Student: The target is a methyltransferase type 11 domain-containing protein from the Terrabacteria group, possibly just one domain of it.

Target sequence: MNLNSYNYTTRSGKFQVWAGILSGIQLRGDEQVLDLGCGRGAVLLMAAKLLPTGKATGIDLWKTNDQSGNAMEVTTRNAELEGVAERVELHTADMQKLPFADNTFDVILSSLAIHNIPEAAGRSHAIDEAVRVLKPGGKLRIADFRNTQAYERRLQELGMLDVKHQTLDWRFWYGSPWTATKLVSARKPA

Starting binder, a 65-residue minibinder: RKTLREQYREALQAFNRSDEANGGSGFSRFAYSDDPEDRERWGEMLRQAVYLIKLARAIAREERR

The predicted pose of the binder on its target:
């Protein structure tokens, strides 16, 4: 039985969903992890806490039109509060053209971010870039509530292994109708 | 003496109570708040989630024995 089989979910359940996903990856603790669209750092910092000798890199556009100007600074402060600032690296970057070399990351994560790219071709470019920067044998986990079939198809077209598309709706008894989060998983060939 | 599965169940219930007490809105409002108390509540939920991961991994390890 894994965390997902306890069948509870809320719309607030980003932490709960990602607790399940990260448990399933079984991070060794030395990985280079990338979070695409990291925002304020929920997934990024959960990963960082599991990486005592690794690094969690986050990229976001930080809503550049928001005059707070502090979106990256808020994520930095959250990393400091959680005691993992030394394991975290942040970049302002568009996931359609990542500022990283090929084969850089052991694990790539994305949570509720790719759907914000309005054009289907742009979302496909983000998948292409994720696969490019992923190391051979590396793992990809994308959680989103729409467009996930297209992500799955593109990963299959790119030759990824173990491509899976799952609903993460955990209301197994008598749950109300929920917008289910879907998880797309894949592994890059060795 | 509590088993790891009992500990996990209790931790999960505590996580759910914290989420409900904080409005059940997914903590998205806390992620945008400048209020230090809101940031601390967000951090507590994150730490509870990581604890659930560690318990789940301990359970898996124990059950493979």
């Amino acid at each position: 039985m894994n965390l997902n089989s306890y069948n509870y979910t809320t719309r607030s359940g980003k932490f709960q969903v990602w607790a399940g996903i990260l448990s399933g990856i079984q991070l060794r603790g030395d990985e280079q992890v990338l979070d695409l669209g990291c925002g304020r750092g929920a997934v990024l910092l959960m990963a960082a806490k599991l990486l005592p000798t690794g690094k969690a890199t986050g990229i976001d556009l930080w809503k550049t039109n928001d005059q707070s100007g502090n979106a990256m600074e808020v994520t930095t402060r959250n990393a400091e509060l959680e005691g993992v600032a030394e394991r975290v690296e942040l970049h302002t970057a568009d996931m359609q053209k990542l500022p990283f070399a090929d084969n850089t990351f052991d694990v790539i994560l994305s949570s509720l971010a790719i759907h914000n790219i309005p054009e289907a071709a742009g979302r496909s470019h983000a998948i292409d870039e994720a696969v490019r920067v992923l190391k051979p044998g590396g793992k990809l986990r994308i959680a989103d509530f729409r467009n996930t079939q297209a992500y799955e198809r593109r990963l299959q077209e790119l030759g990824m292994l173990d491509v899976k598309h799952q609903t993460l709706d955990w209301r197994f008894w008598y749950g109300s109708p929920w917008t289910a989060t879907k998880l797309v998983s894949a592994r890059k060939p060795a | 003496r509590k088993t790891l599965r009992e500990q996990y169940r209790e931790a999960l219930q505590a996580f759910n109570r914290s989420d409900e007490a904080n409005g059940g809105s997914g903590f998205s409002r806390f992620a945008y708040s400048d209020d230090p108390e809101d940031r601390e509540r967000w951090g507590e939920m994150l730490r509870q989630a990581v604890y659930l991961i560690k318990l789940a991994r301990a359970i898996a390890r124990e059950e493979r024995r």

Where does the binder sit?

Tutor: Mainly against the target helices carrying F15, A19, L45, M46 and K49, with target R40 and E82 nearby. All structures and binding effects here are computed estimates that experiments would have to confirm.

Student: Binder D19 only grazes target S12. Suppose D19Y is introduced. What happens to binding?

Tutor: It is predicted to improve, making this the working design. Y19 rests against target R11 and S12 and hydrogen-bonds to the R11 backbone, plausibly helped by its longer reach.

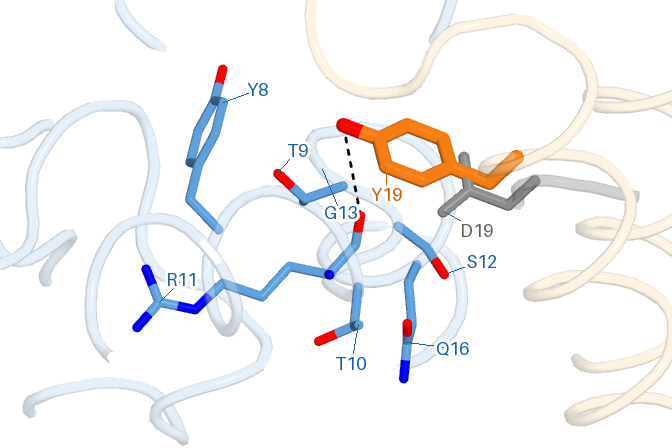
D19Y near target R11 and S12, with the old side chain gray, the new one orange and target residues blue. Only one of the repeated predictions is pictured each time, with dashes for its possible hydrogen bonds; the text follows the consensus of the predictions, so the two can differ.

Student: Binder F27 lies against target F15, and G43 hardly reaches target E82. Do F27M and G43L together make a weaker binder?

Tutor: A stronger one, by prediction, and both are kept. The pose shifts, M27 only brushes target F15, and L43 meets target N78, L81 and E82. Leucine may fill space that glycine leaves empty, though the replacements aren't tested separately.

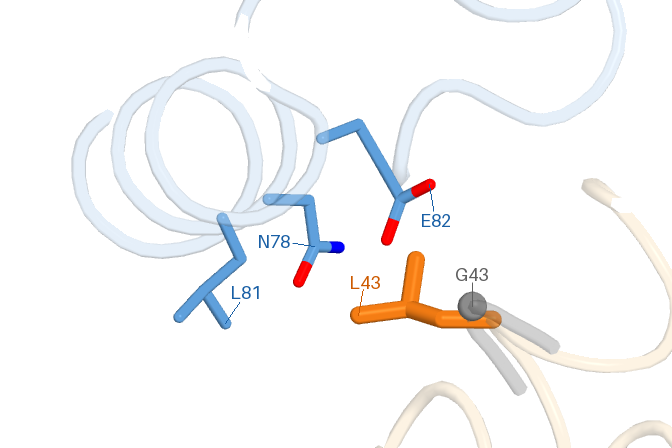
G43L beside target N78, L81 and E82.

Student: Binder K54 leans on target L50. Does K54R strengthen the hold?

Tutor: No, predicted binding stays roughly where it is, so K54 remains. Arginine trades that packing for a hydrogen bond to the backbone of target K49, apparently an even exchange.

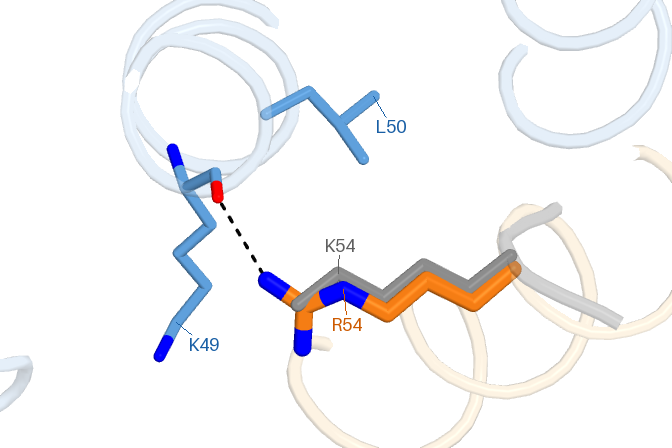
K54R with target K49 and L50.

Student: Binder Y19 now just skims target S12 and W173. So if I introduce Y19A, does binding go down?

Tutor: No, it holds steady in the prediction, and the working design keeps Y19. Alanine only grazes target Y8. In this shifted pose, the ring seems to have little contact to lose.

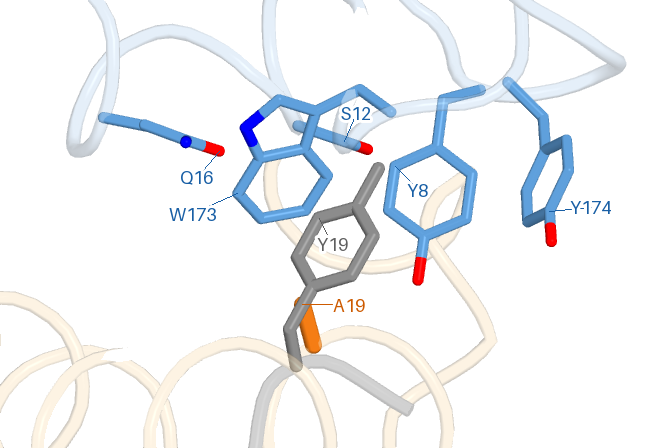
Y19A near target Y8, S12 and W173.

Student: Binder R39 sits near the like-charged target R77, L43 contacts target N78, L81 and E82, and I53 contacts target A19, L22 and L50. Explain how R39E, L43F and I53S together change binding.

Tutor: They sharply erode predicted binding. The binder shifts, E39 has no steady partner, and F43 and S53 make only glancing contacts. Small, polar serine probably suits that hydrophobic patch poorly, but any of the three could contribute.

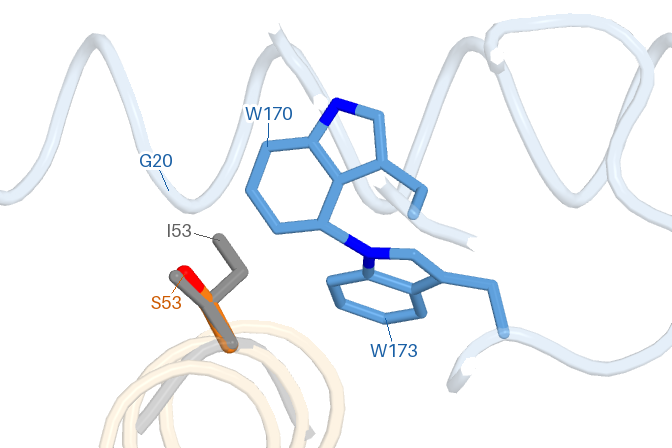
I53S with target G20, W170 and W173, the old binder laid onto the new pose.

Student: Binder L12 has no steady contact, A31 packs and makes a backbone hydrogen bond with target R40, and L46 nestles among target F15, A42, L45, M46 and K49. Suppose I make L12F, A31G and L46V?

Tutor: Binding would probably weaken greatly. In a shifted pose, F12 reaches target Q16 and F172, but G31 loses the hydrogen bond and V46 loses target A42. Those losses may outweigh the gain.

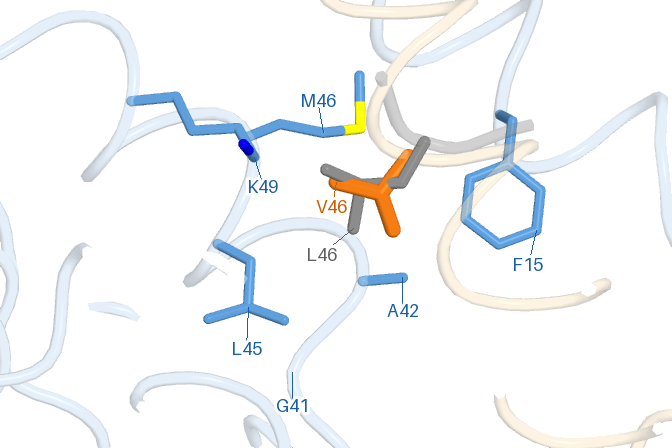
L46V among target F15, A42, L45, M46 and K49.

Student: Binder R47 forms a salt bridge with target E82, while R39 remains near target R77. I wonder whether R39A with R47K makes a weaker binder.

Tutor: Yes, far weaker, as modelled. A39 has no stable contact, and K47 touches target E82 without the bridge. Keeping the charge may not replace arginine's reach and geometry, although R39A could matter too.

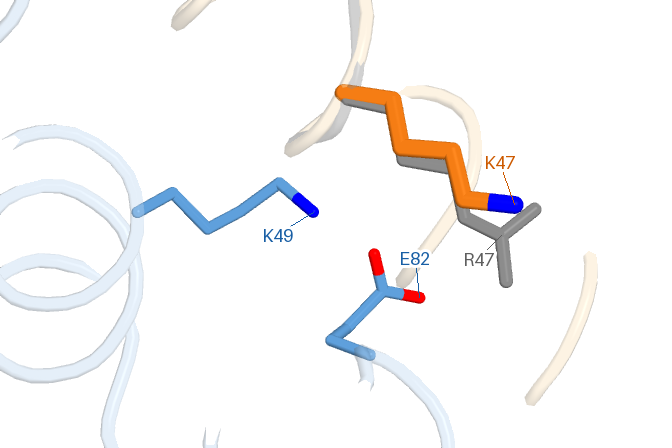
R47K beside target K49 and E82.

Student: Binder R57 hydrogen-bonds to the backbone of target L27. Does R57Q strengthen binding?

Tutor: Yes, predicted binding strengthens, and this becomes the working design. Q57 only brushes target Q26, L27 and L50, while binder R39 gains contact with target L81. With a hydrogen bond lost, the contacts don't readily explain the gain.

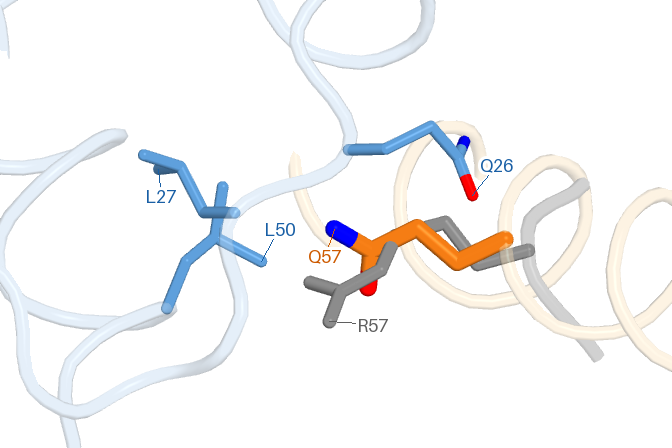
R57Q near target Q26, L27 and L50.

Student: Binder E20 has no steady partner, and L46 still sits between target F15, A42 and their neighbours. If I introduce E20R and L46V, does binding go down?

Tutor: Yes, the prediction has it dropping. R20 scarcely reaches target Y8, and V46 again misses target A42. Valine may be too short for this hollow, though its effect isn't isolated.

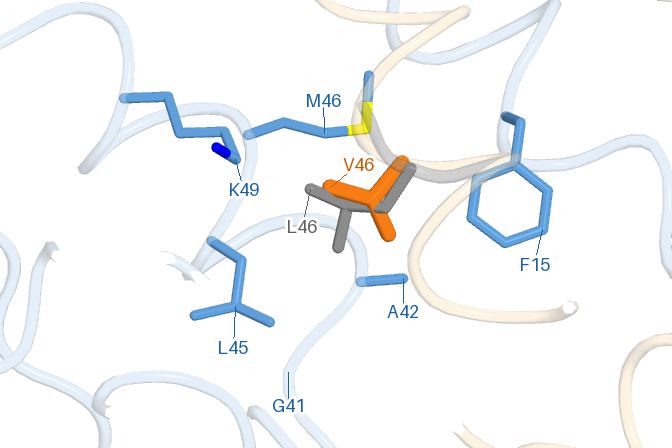
L46V with target F15, A42, L45, M46 and K49.

Student: Binder W42 lies against target F15, R40 and A42, and V50 against target M46 and K49. Briefly, what do W42N and V50Y do together?

Tutor: They severely erode predicted binding. The mutant has no reliable placement, so I can't describe new contacts. Losing tryptophan's broad surface could be responsible, as could crowding by tyrosine.

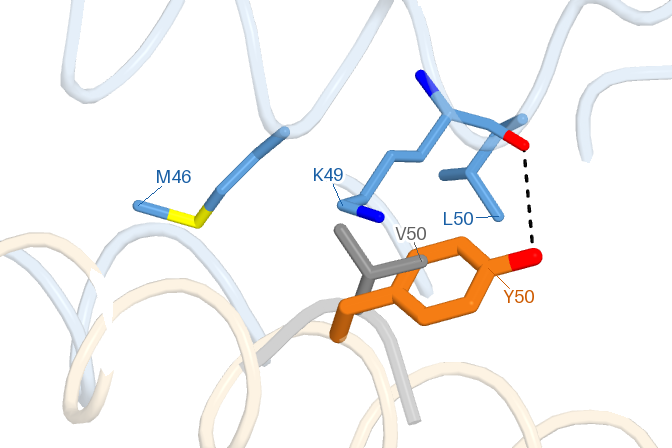
V50Y with target M46, K49 and L50.

Student: Binder R39 touches target L81 and is near target R77, while R64 grazes target Q26. Suppose R39E and R64L go in?

Tutor: Binding would probably weaken. E39 gains a salt bridge with target R40 and a hydrogen bond to target N78, and L64 has no steady contact. But the pose shifts, and binder Y19, Y32 and L43 lose packing, perhaps costing more than the bridge supplies.

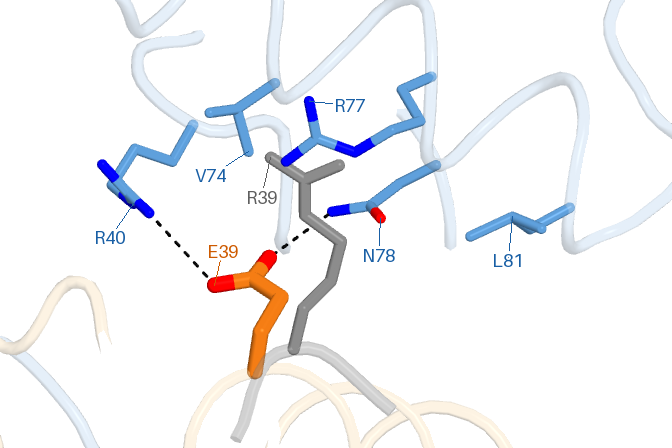
R39E among target R40, R77, N78 and L81.

Student: Returning to the unpartnered binder E20, and L46 in its hollow by target F15 and M46, do E20Q and L46A make a weaker binder?

Tutor: Yes, much weaker by prediction. Q20 also lacks a partner, and A46 retains only target F15. An underfilled hollow is the likely cause, consistent with both valine mutants.

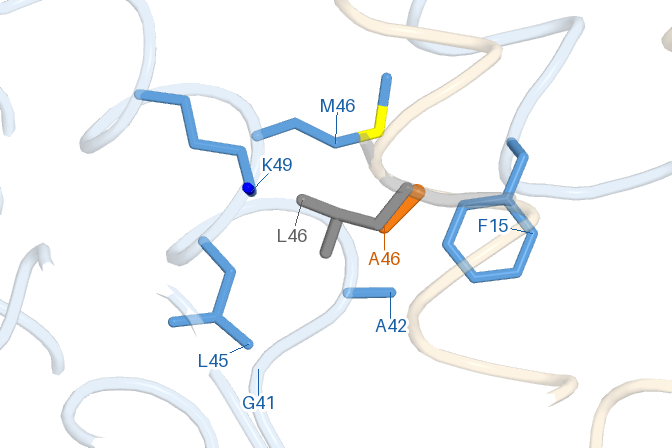
L46A facing target F15, A42, L45, M46 and K49.

Student: Binder S28 has no steady contact, R39 lies by target R77 and L81, and I53 meets target A19, L22 and L50. Do S28D, R39L and I53V strengthen the hold?

Tutor: Yes, in the prediction, and all three enter the working design. D28 skims target G13, K14 and W170, L39 skims target N78 and L81, and V53 keeps isoleucine's partners. Relieving repulsion with target R77 might help, but other mutants lacking R39 fare worse, and no single replacement can be credited.

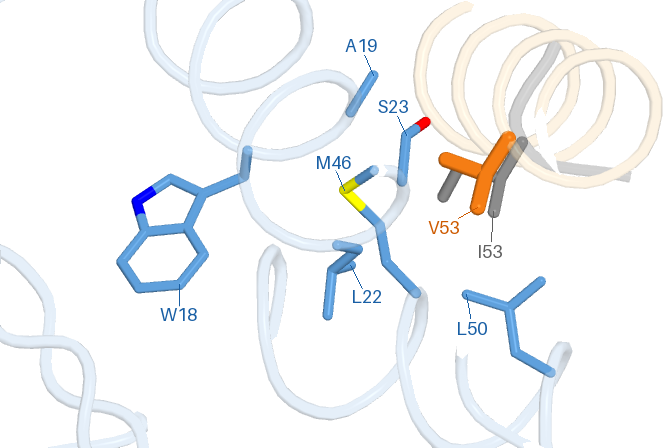
I53V against target A19, L22 and L50.

Student: Binder Y19 now contacts target R11, G13 and Q16, hydrogen-bonding to the G13 backbone, and A49 meets target F15 and M46. If I introduce Y19V and A49F, does binding go down?

Tutor: Yes, predicted binding falls steeply, with no trustworthy pose. Since an earlier design tolerates Y19A, I suspect phenylalanine crowds alanine's space, although Y19 has more contacts to lose now.

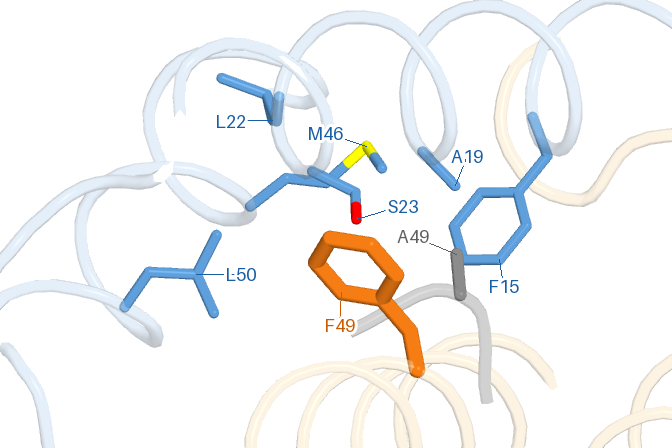
A49F near target F15, A19 and M46.

Student: Binder F15 touches target F15 and Q16, V50 touches target M46, K49 and L50, and Q57 grazes target Q26, L27 and L50. Explain how F15Q, V50S and Q57T change binding.

Tutor: They erode it, as computed. The pose shifts, Q15 hydrogen-bonds to target Q16 but leaves target F15, and S50 and T57 make only light contact. Even a new salt bridge from binder D28 to target K14 seems not to repay the lost hydrophobic packing.

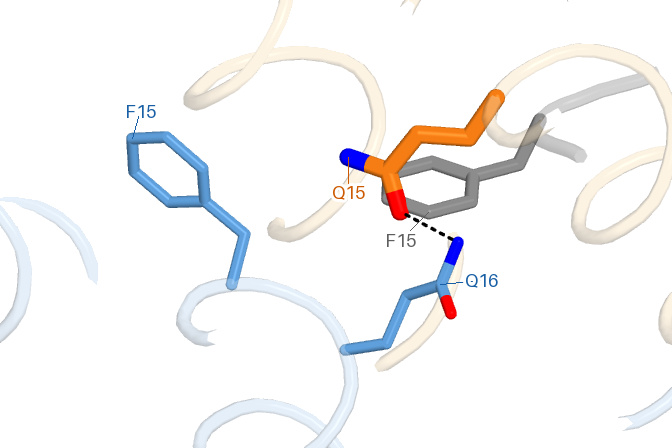
Binder F15Q beside target F15 and Q16.

Student: Binder V53 sits against target A19, L22 and L50. Suppose V53L is introduced alone?

Tutor: Binding would likely weaken. Leucine keeps those partners and adds target S23, but binder V50 loses target L50 and Y19 loses target Q16. Its shape may fit less well than the beta-branched valine, disturbing packing elsewhere.

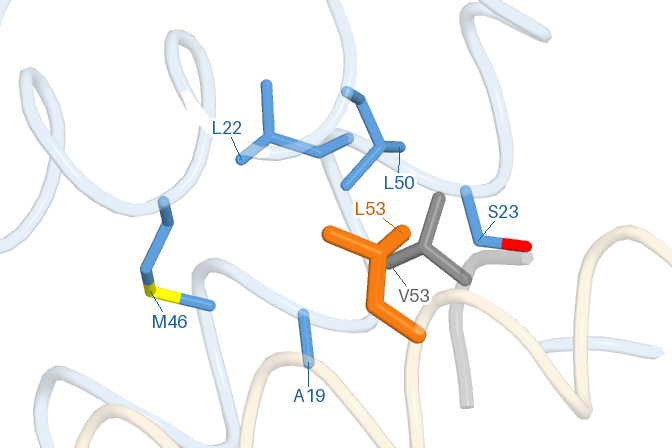
V53L among target A19, L22, S23 and L50.

Student: Binder Y19 lies along target R11, G13 and Q16, and W42 against target F15, R40 and A42. Do Y19R and W42K make a weaker binder?

Tutor: Yes, the prediction is far weaker. Neither new residue holds a steady contact, the pose shifts, and binder A31 lets go of target R40. Flexible, positive side chains probably substitute poorly for rings beside the target's arginines.

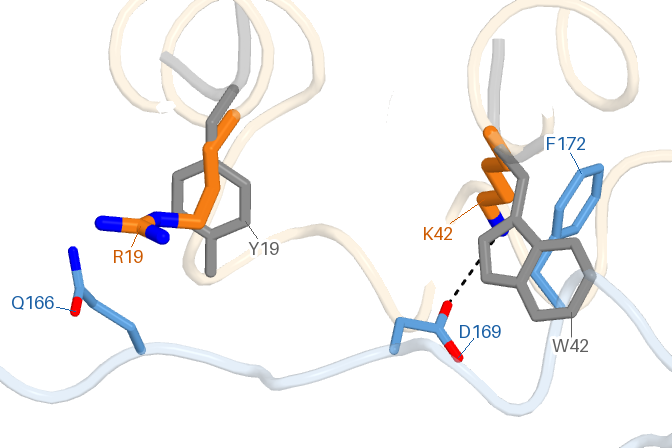
Y19R and W42K with target Q166, D169 and F172, the old binder laid onto the new pose.

Student: Binder R47 bridges to target E82 but is also near the positive target K49. Does R47M strengthen binding?

Tutor: No, predicted binding gets far weaker. M47 has no stable contact, and binder A31 and W42 lose their packing against target R40. This lone replacement suggests the salt bridge is worth much more than any repulsion it brings.

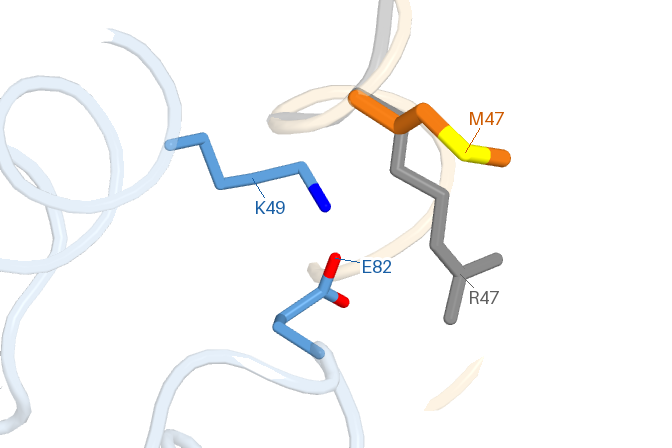
R47M beside target K49 and E82.

Student: Which design comes out best overall?

Tutor: The one carrying D19Y, F27M, S28D, R39L, G43L, I53V and R57Q. It is predicted to bind far better than the start, with a confidently modelled interface.

Final sequence: RKTLREQYREALQAFNRSYEANGGSGMDRFAYSDDPEDLERWLEMLRQAVYLVKLAQAIAREERR

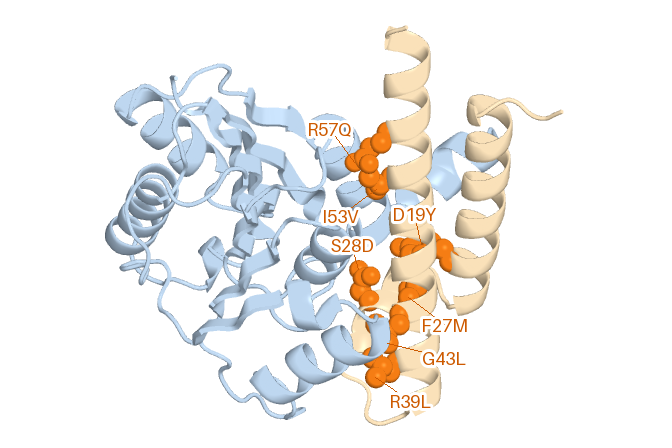
The final complex, with the target pale blue, the binder pale orange and side chains that differ from the start as orange spheres.

Student: So what does this target want from a binder?

Tutor: The predictions favor a closely fitted hydrophobic face. Binder F15, W42, M45, L46 and A49 gather around target F15, while V50 and V53 extend the packing toward target L50. That suggests a large aromatic at binder position 42, leucine at 46, something small at 49 and compact hydrophobic residues at 50 and 53, though much of this evidence comes from combined replacements.

Around that core, they favor binder R47 paired with target E82, L43 against target L81, and A31 and Y32 against target R40. Binder Y19 helps at first but is dispensable in a later pose, glutamine beats arginine at 57, and 54 accepts lysine or arginine.

They disfavor replacing binder R47, shrinking L46, putting leucine at 53, adding bulk at 49 or 50, and trading core packing for polar contacts.